Researcher: One valine stands out on this target, a PepSY domain-containing protein from Stappiaceae. It sits at the start of a helix, beside the edge of a sheet.

The target sequence is: MTHSKTCRSVQTGLLASSILIGTGAVAIAQIQTGDTVGTSVSQIAHKLETSGYDIREIEVKNNRIEVDVLLDGTKLEIKVDPRSGEVIRVEID

The starting design, a 90-residue minibinder, is: GDFRADFRVPRSRRAREFLYEFLRNVEEAARRSKEAARRFFERYREEIRENIEEIRRFIKSPEDRRRLLYFLFGDEEEAEEFYREFFGDD

Predicted complex (target, then binder):
């Protein structure tokens, strides 16, 4: 209805979501504890790179995969449980 | 066992793409069987040789290279044979 301009949540949704994020801020994904990233080195690397992380080093340990990354100049370490594929922890390096 | 490997990710997109594809195939083959992993190395022997310098940069430690091969083949003699072929006398 043309009289429902105040109810145009579609416009509000468009403004809130896409355009502000065309910058590097949206390219910076927010990987958090509990997120699923993958159960192998190749899967994890793909997920993190497509989420905007610059991977520097990947260390495989007995029950943990640790990934050293850069996100907007900040060094982070992402620890992944290779059985579940979930992030155990994200630490500033 | 306490398996450990340290992979340095190359800066070049082309090198990263090669390396991730290599790992994907190795991981998939090793998940199926040691024989599948051996067949992967036999089938792609020349491609591995052509890209050996990228692989050396990715896995710099001779110890990590040996651990990977031993993990894949489960046979020390076979792993050392492939090690000598691809990495030489590190």
């Amino acid at each position: 209805m043309t009289h429902s301009k105040t109810c145009r949540s579609v416009q509000t949704g468009l403004l809130a979501s896409s355009i502000l994020i065309g910058t590097g801020a949206v390219a910076i994904a927010q990987i958090q504890t509990g997120d699923t990233v993958g159960t192998s080195v190749s899967q994890i690397a793909h997920k993190l790179e497509t989420s905007g992380y610059d991977i520097r080093e990947i260390e495989v340990k007995n029950n943990r995969i640790e990934v050293d990354v850069l996100l907007d100049g900040t060094k982070l370490e992402i620890k992944v449980d290779p059985r579940s594929g979930e992030v155990i922890r994200v630490e500033i390096d | 066992g306490d398996f450990r490997a340290d992979f340095r990710v190359p800066r070049s997109r082309r090198a990263r793409e090669f390396l991730y594809e290599f790992l994907r195939n190795v991981e998939e083959a090793a998940r199926r069987s040691k024989e599948a992993a051996r067949r992967f190395f036999e089938r792609y022997r020349e491609e591995i040789r052509e890209n050996i310098e990228e692989i050396r940069r990715f896995i710099k430690s001779p110890e990590d290279r040996r651990r990977l091969l031993y993990f894949l083949f489960g046979d020390e003699e076979e792993a050392e044979e492939f090690y000598r072929e691809f990495f030489g006398d590190d």

How do they fit together?

Modeller: The structures and the effects of every change are computed predictions, not measurements. That valine is the target's V41. The binder's first helix lies against the helix running from V41 to E49, while a short binder strand pairs with the target strand spanning D54 to K61. Each mutant is compared with the parent sequence, the best design so far.

Researcher: If E27L were the only difference from the parent sequence, would predicted binding remain the same?

Modeller: No, it would decrease. E27, on the binder's first helix, hydrogen-bonds to the target's S40 and S42 and to the backbone of V41 and S42. A carboxylate suits the exposed backbone NH groups at the start of a helix. Leucine cannot accept hydrogen bonds, which may be why the mutant has no reliable placement.

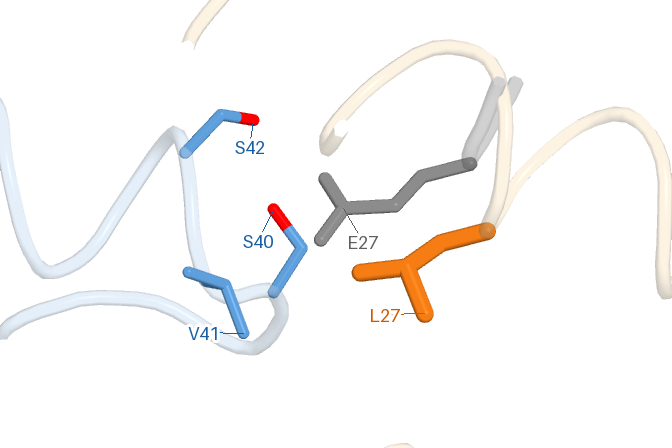
E27L overlaid on the earlier pose near target S40, V41 and S42, with the old side chain gray, the new one orange and target residues blue. The close-ups each come from a single predicted structure, whose polar contacts are dashed; the description keeps to bonds found in a majority of the models.

Researcher: What do D6R and K60R do to the modelled strength of the complex?

Modeller: They strengthen it, and both enter the parent sequence. D6, on the binder's strand, puts a negative charge beside the target's E57. Arginine replaces that clash with salt bridges to E57 and E59. The binder's loop position 60 makes no lasting contact either way, so the charge reversal is the likelier cause, though it is not tested alone.

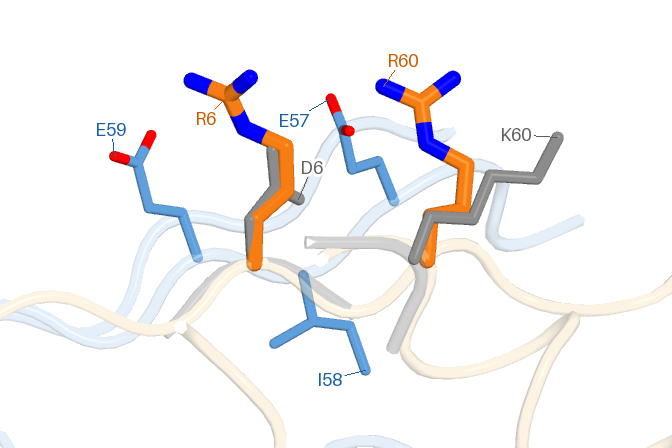
D6R and K60R, with target E57, I58 and E59.

Researcher: Weaker or stronger in the prediction: the binder with R24K and E27D?

Modeller: Weaker, with no dependable pose. The binder's R24 only grazes the target's S42. Aspartate at 27 keeps the charge but is a carbon shorter, so it may not reach the start of the target helix. The lysine could also contribute.

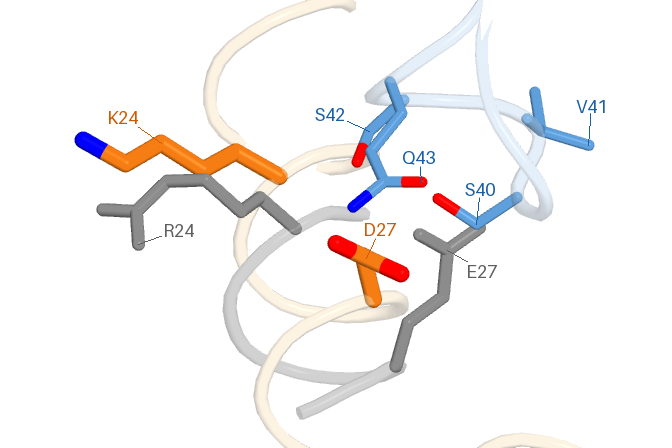
E27D and R24K, with target S40, V41, S42 and Q43.

Researcher: Is the binder expected to bind better with F40E and F71Y?

Modeller: Yes, better, and both are kept. Neither phenylalanine has a stable target contact, nor does the new glutamate on the binder's second helix. Y71, on the third, hydrogen-bonds to the target's V41 backbone and rests against V41 and V60. Its hydroxyl plausibly anchors the ring on that hydrophobic patch, although F40E may share the credit. The binder's R6 also settles against the target's E59.

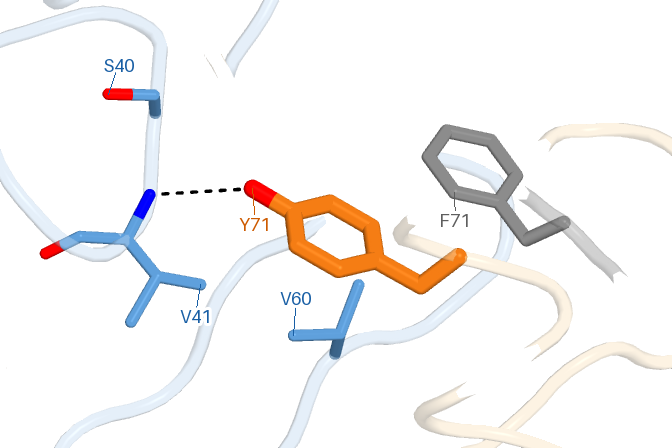
F71Y, with target S40, V41 and V60.

Researcher: Evaluate R4G: is it modelled as a better binder, a worse one or equivalent?

Modeller: A better binder, so it joins the parent sequence. R4, in the loop before the binder's strand, lies against the target's E59 and K61 and forms a salt bridge with E59. Glycine merely brushes that stretch, but the binder's D2 now meets K61 and its L23 meets V41. Perhaps a smaller, more flexible residue lets the binder seat better, outweighing the lost bridge.

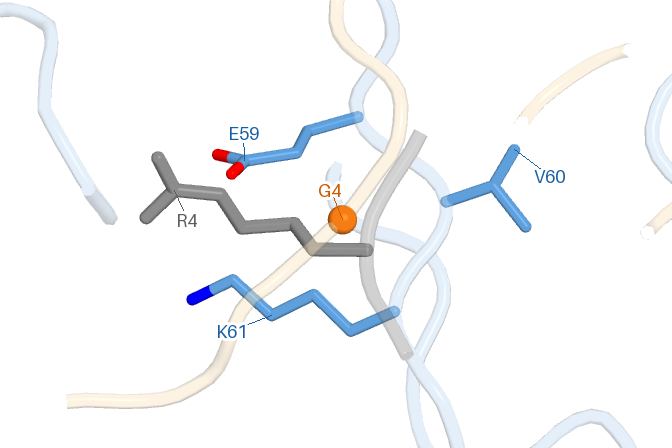
R4G near target E59, V60 and K61, with the old binder overlaid on the new pose.

Researcher: With R24S and E27L as the only differences, would computed binding stay the same?

Modeller: No, it would fall sharply. The binder shifts: S24 takes over hydrogen bonds to the target's V41 and S42 backbone, and L27 moves against V60. Despite some new packing, the binder's F7 leaves the target's I58, and its R11 loses the salt bridge to D54 and the hydrogen bond to I55's backbone. Serine apparently cannot stand in for the glutamate from that position.

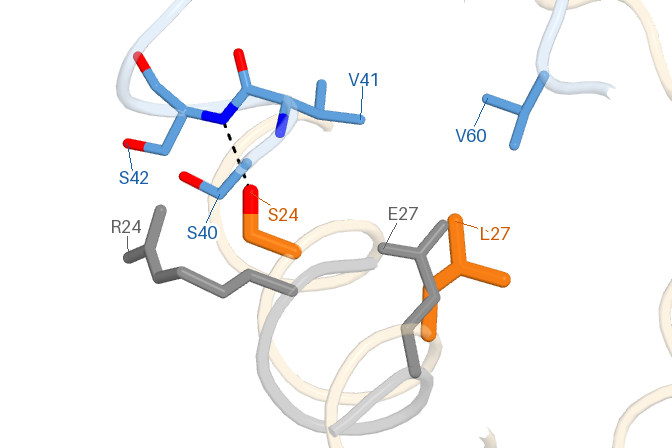
E27L and R24S near target S40, V41, S42 and V60, with the old binder overlaid on the new pose.

Researcher: What does E27L alone do to the predicted strength of the current complex?

Modeller: It weakens it greatly, leaving no convincing pose. The changes kept so far do not seem to make up for losing E27's hydrogen bonds to the target's S40, V41 and S42.

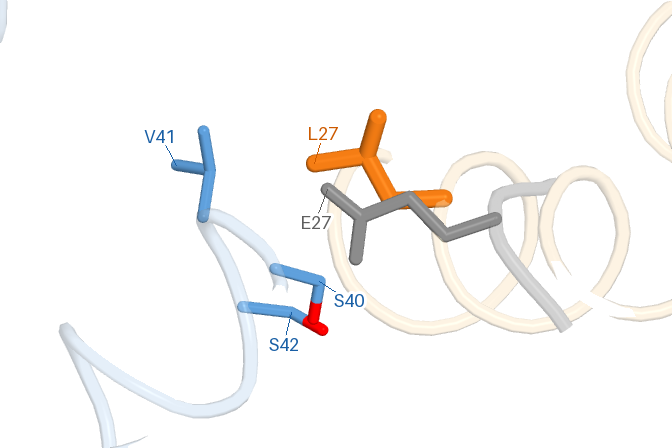
E27L overlaid on the earlier pose, with target S40, V41 and S42.

Researcher: Is the binder with A15S predicted to be weaker or stronger?

Modeller: Neither, and the parent sequence stands. Position 15, on the binder's first helix, has no persistent target contact as alanine or serine.

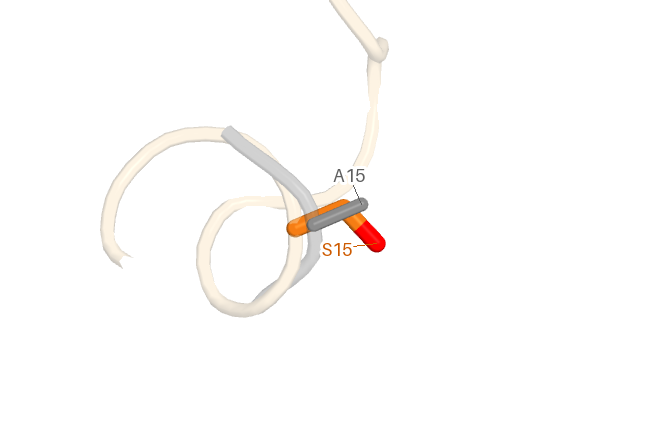
A15S, with no target residue near enough to draw.

Researcher: Does the modelled binder bind better with R24S and E54D?

Modeller: No, worse. Serine at 24 skims the target's S42, as arginine does, and position 54 on the binder's second helix stays out of steady contact. The contacts do not explain the loss. Both new residues favor helices less than the old ones, which could matter.

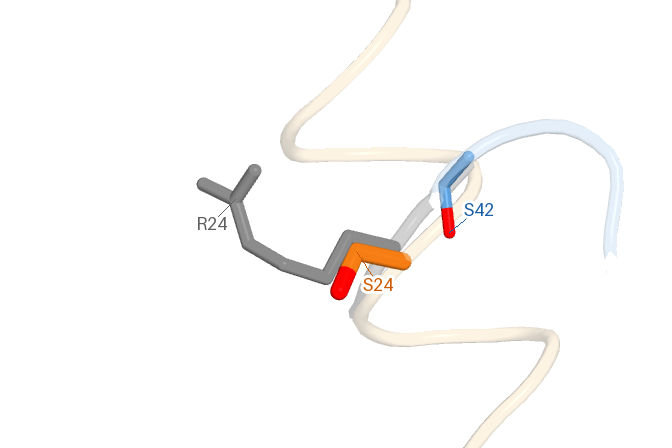
R24S, with target S42.

Researcher: Evaluate E21D with E27L: is the expected binding better, worse or equivalent?

Modeller: Much worse. The binder's position 21 holds no target contact before or after. L27 trades the glutamate's hydrogen bonds for contact with the target's V60, and the pose shifts. The binder's D2 leaves K61, and its R11 lets go of D54 and I55. Hydrophobic contact here seems a poor substitute for the polar anchor.

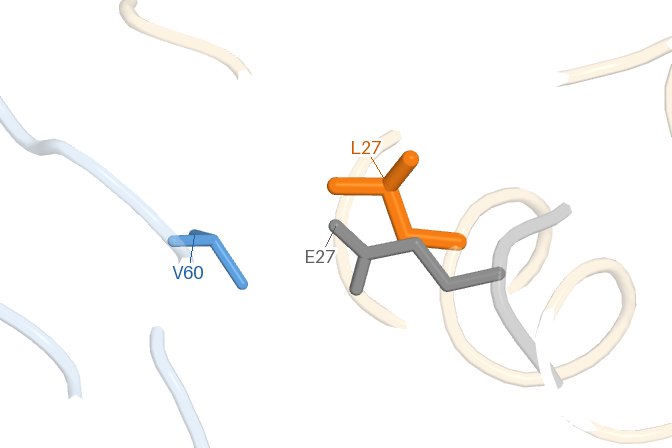
E27L near target V60, with the old binder overlaid on the new pose.

Researcher: If only E27L and E54D differed from the parent sequence, would predicted binding hold steady?

Modeller: No, it would drop steeply, with no trustworthy pose. The binder's E54 has no regular target contact to lose, and removing E27's hydrogen bonds does comparable damage alone, so E27L could account for it.

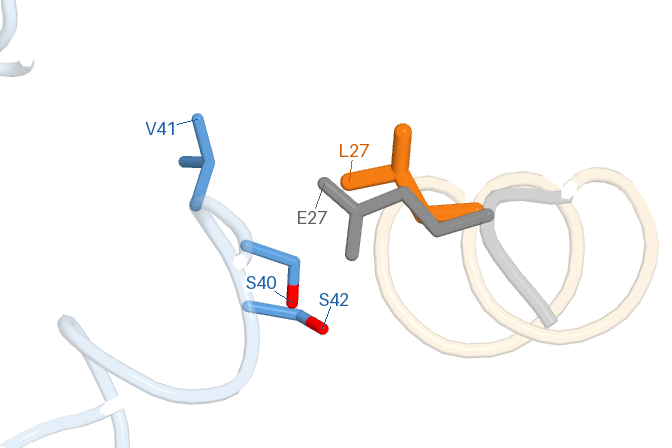
E27L overlaid on the earlier pose beside target S40, V41 and S42.

Researcher: What do R6D and Y71F do to the computed strength of the complex?

Modeller: They weaken it severely, and the placement becomes uncertain. Both undo earlier changes. Aspartate replaces R6's salt bridge to the target's E59 with a like charge, and phenylalanine lacks the hydroxyl that bonds to the V41 backbone. Their separate shares are unknown.

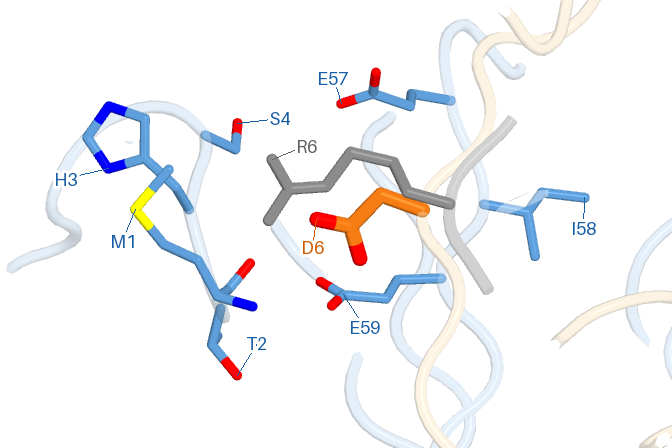
R6D overlaid on the earlier pose, with target residues including E57, I58 and E59.

Researcher: Weaker or stronger, as modelled: the binder with Y20F and E27K?

Modeller: Far weaker, without a reliable pose. Y20, on the binder's first helix, leans on the target's A45 and E49 and hydrogen-bonds to E49. Phenylalanine cannot make that bond. Lysine at 27 brings a positive charge to a helix end that generally prefers a negative one. Either could hurt.

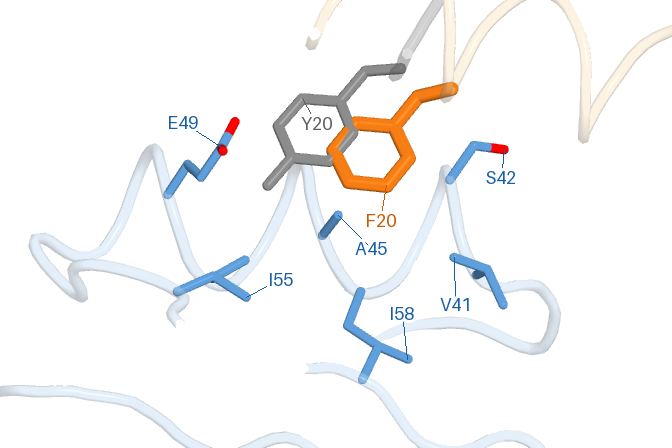
Y20F, with target V41, S42, A45, E49, I55 and I58.

Researcher: Is binding predicted to be better with F3L and Y20E?

Modeller: No, much worse, and no clear pose emerges. F3, in the binder's opening loop, hardly reaches the target's K61. Y20E is the stronger suspect, since it removes the ring from A45 and puts an acid beside E49, but it is not isolated.

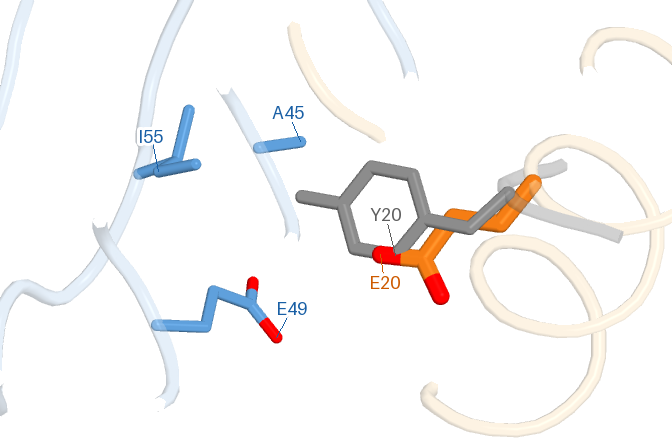
Y20E overlaid on the earlier pose, with target A45, E49 and I55.

Researcher: Evaluate R11L with R24E: better, worse or equivalent in the prediction?

Modeller: Far worse. R11, in the loop after the binder's strand, bridges to the target's D54, hydrogen-bonds to the I55 backbone and lies along R56 despite their like charges. Leucine keeps none of this. E24 gains contact with the target's S42, while the binder's D2 and L23 lose K61 and V41. Losing R11 probably matters most, though R24E may add to it.

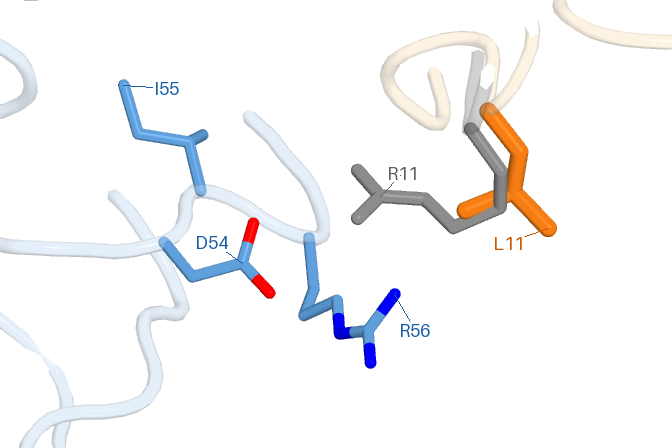
R11L, with target D54, I55 and R56.

Researcher: If F7Y and L23I were the only differences, would modelled binding remain the same?

Modeller: No, it would decrease greatly, with no settled pose. The binder's F7 pairs backbone to backbone with the target's I58 and nestles against it, while L23 touches V41. An added hydroxyl or a branch nearer the backbone might fit these hydrophobic spots poorly, but the pair cannot be disentangled.

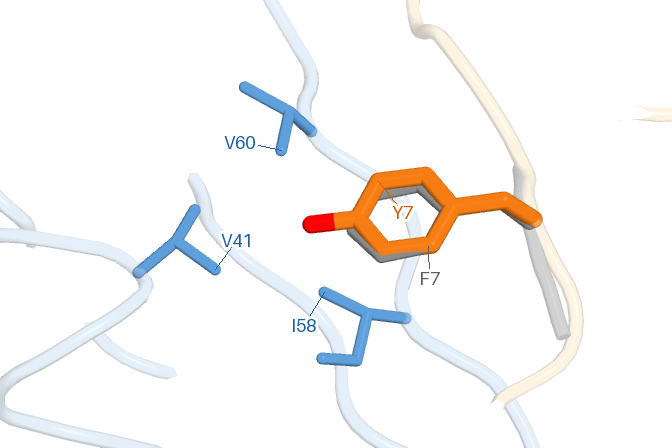
F7Y, with target V41, I58 and V60.

Researcher: What do A5L and V9A do to the expected strength of the complex?

Modeller: They weaken it substantially, although both binder positions keep their backbone hydrogen bonds. L5 adds contact with the target's V60. V9 covers I55, R56 and I58, whereas alanine reaches just I55. The binder's R11 also loses D54 and I55, and its D2 loses K61. Either a gap at 9 or extra bulk at 5 might unsettle the strand's ends.

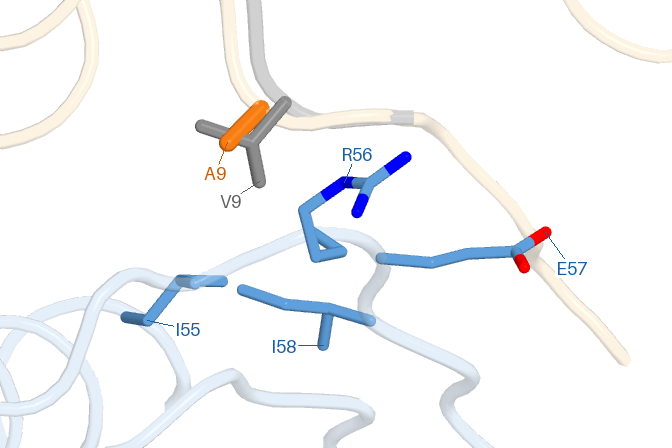
V9A, with target I55, R56, E57 and I58.

Researcher: Weaker or stronger, as computed: the binder with R6M and F7M?

Modeller: Neither, so the parent sequence stays. M7 preserves the backbone pairing and side-chain contact with the target's I58. M6 still touches E59 but forms no salt bridge, while the binder's R8 gains one with E57, which may compensate.

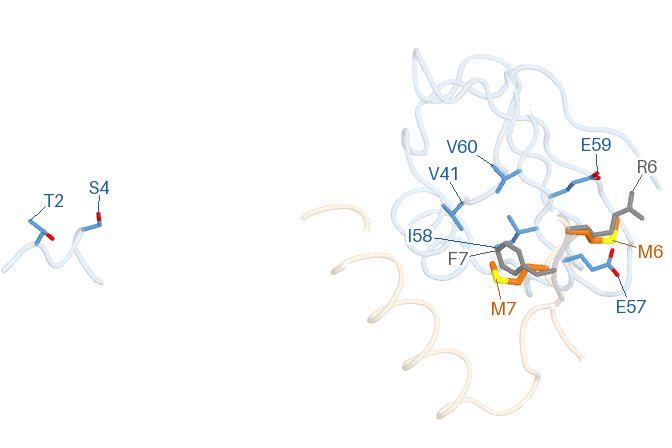
R6M and F7M, with target residues including V41, E57, I58, E59 and V60.

Researcher: Which design is best overall?

Modeller: The one carrying R4G, D6R, F40E, K60R and F71Y. It is predicted to bind far better than the start, with a confidently modelled interface.

Its sequence is: GDFGARFRVPRSRRAREFLYEFLRNVEEAARRSKEAARREFERYREEIRENIEEIRRFIRSPEDRRRLLYYLFGDEEEAEEFYREFFGDD

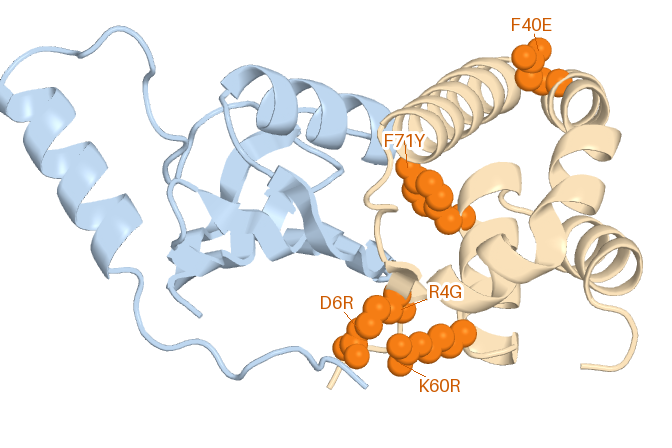
The final complex, with the target pale blue, the binder pale orange and side chains that differ from the start as orange spheres.

Researcher: What does this target want from a binder?

Modeller: The predictions favor glutamate at binder position 27, capping the target helix at S40 to S42. Leucine there does poorly even as a lone change, and mutants carrying aspartate or lysine also fall behind. Around it, they favor tyrosine at 71 for V41 and V60, leucine at 23 for V41, and tyrosine at 20 for A45 and E49, with R16 also bridging to E49.

Along the target's sheet, they favor backbone pairing through binder positions 5, 7 and 9, with phenylalanine or methionine at 7 over I58 and valine at 9. Glycine suits position 4, and arginine at 11 holds the target's D54 and I55. Position 6 takes arginine, or methionine in a mutant where R8 supplies a salt bridge. Most of these preferences rest on paired changes, so they are less certain than those at 27 and 4. The predictions argue against acids facing the target's E49, E57 or E59, and against trading the polar anchors at 11 and 27 for hydrophobic side chains.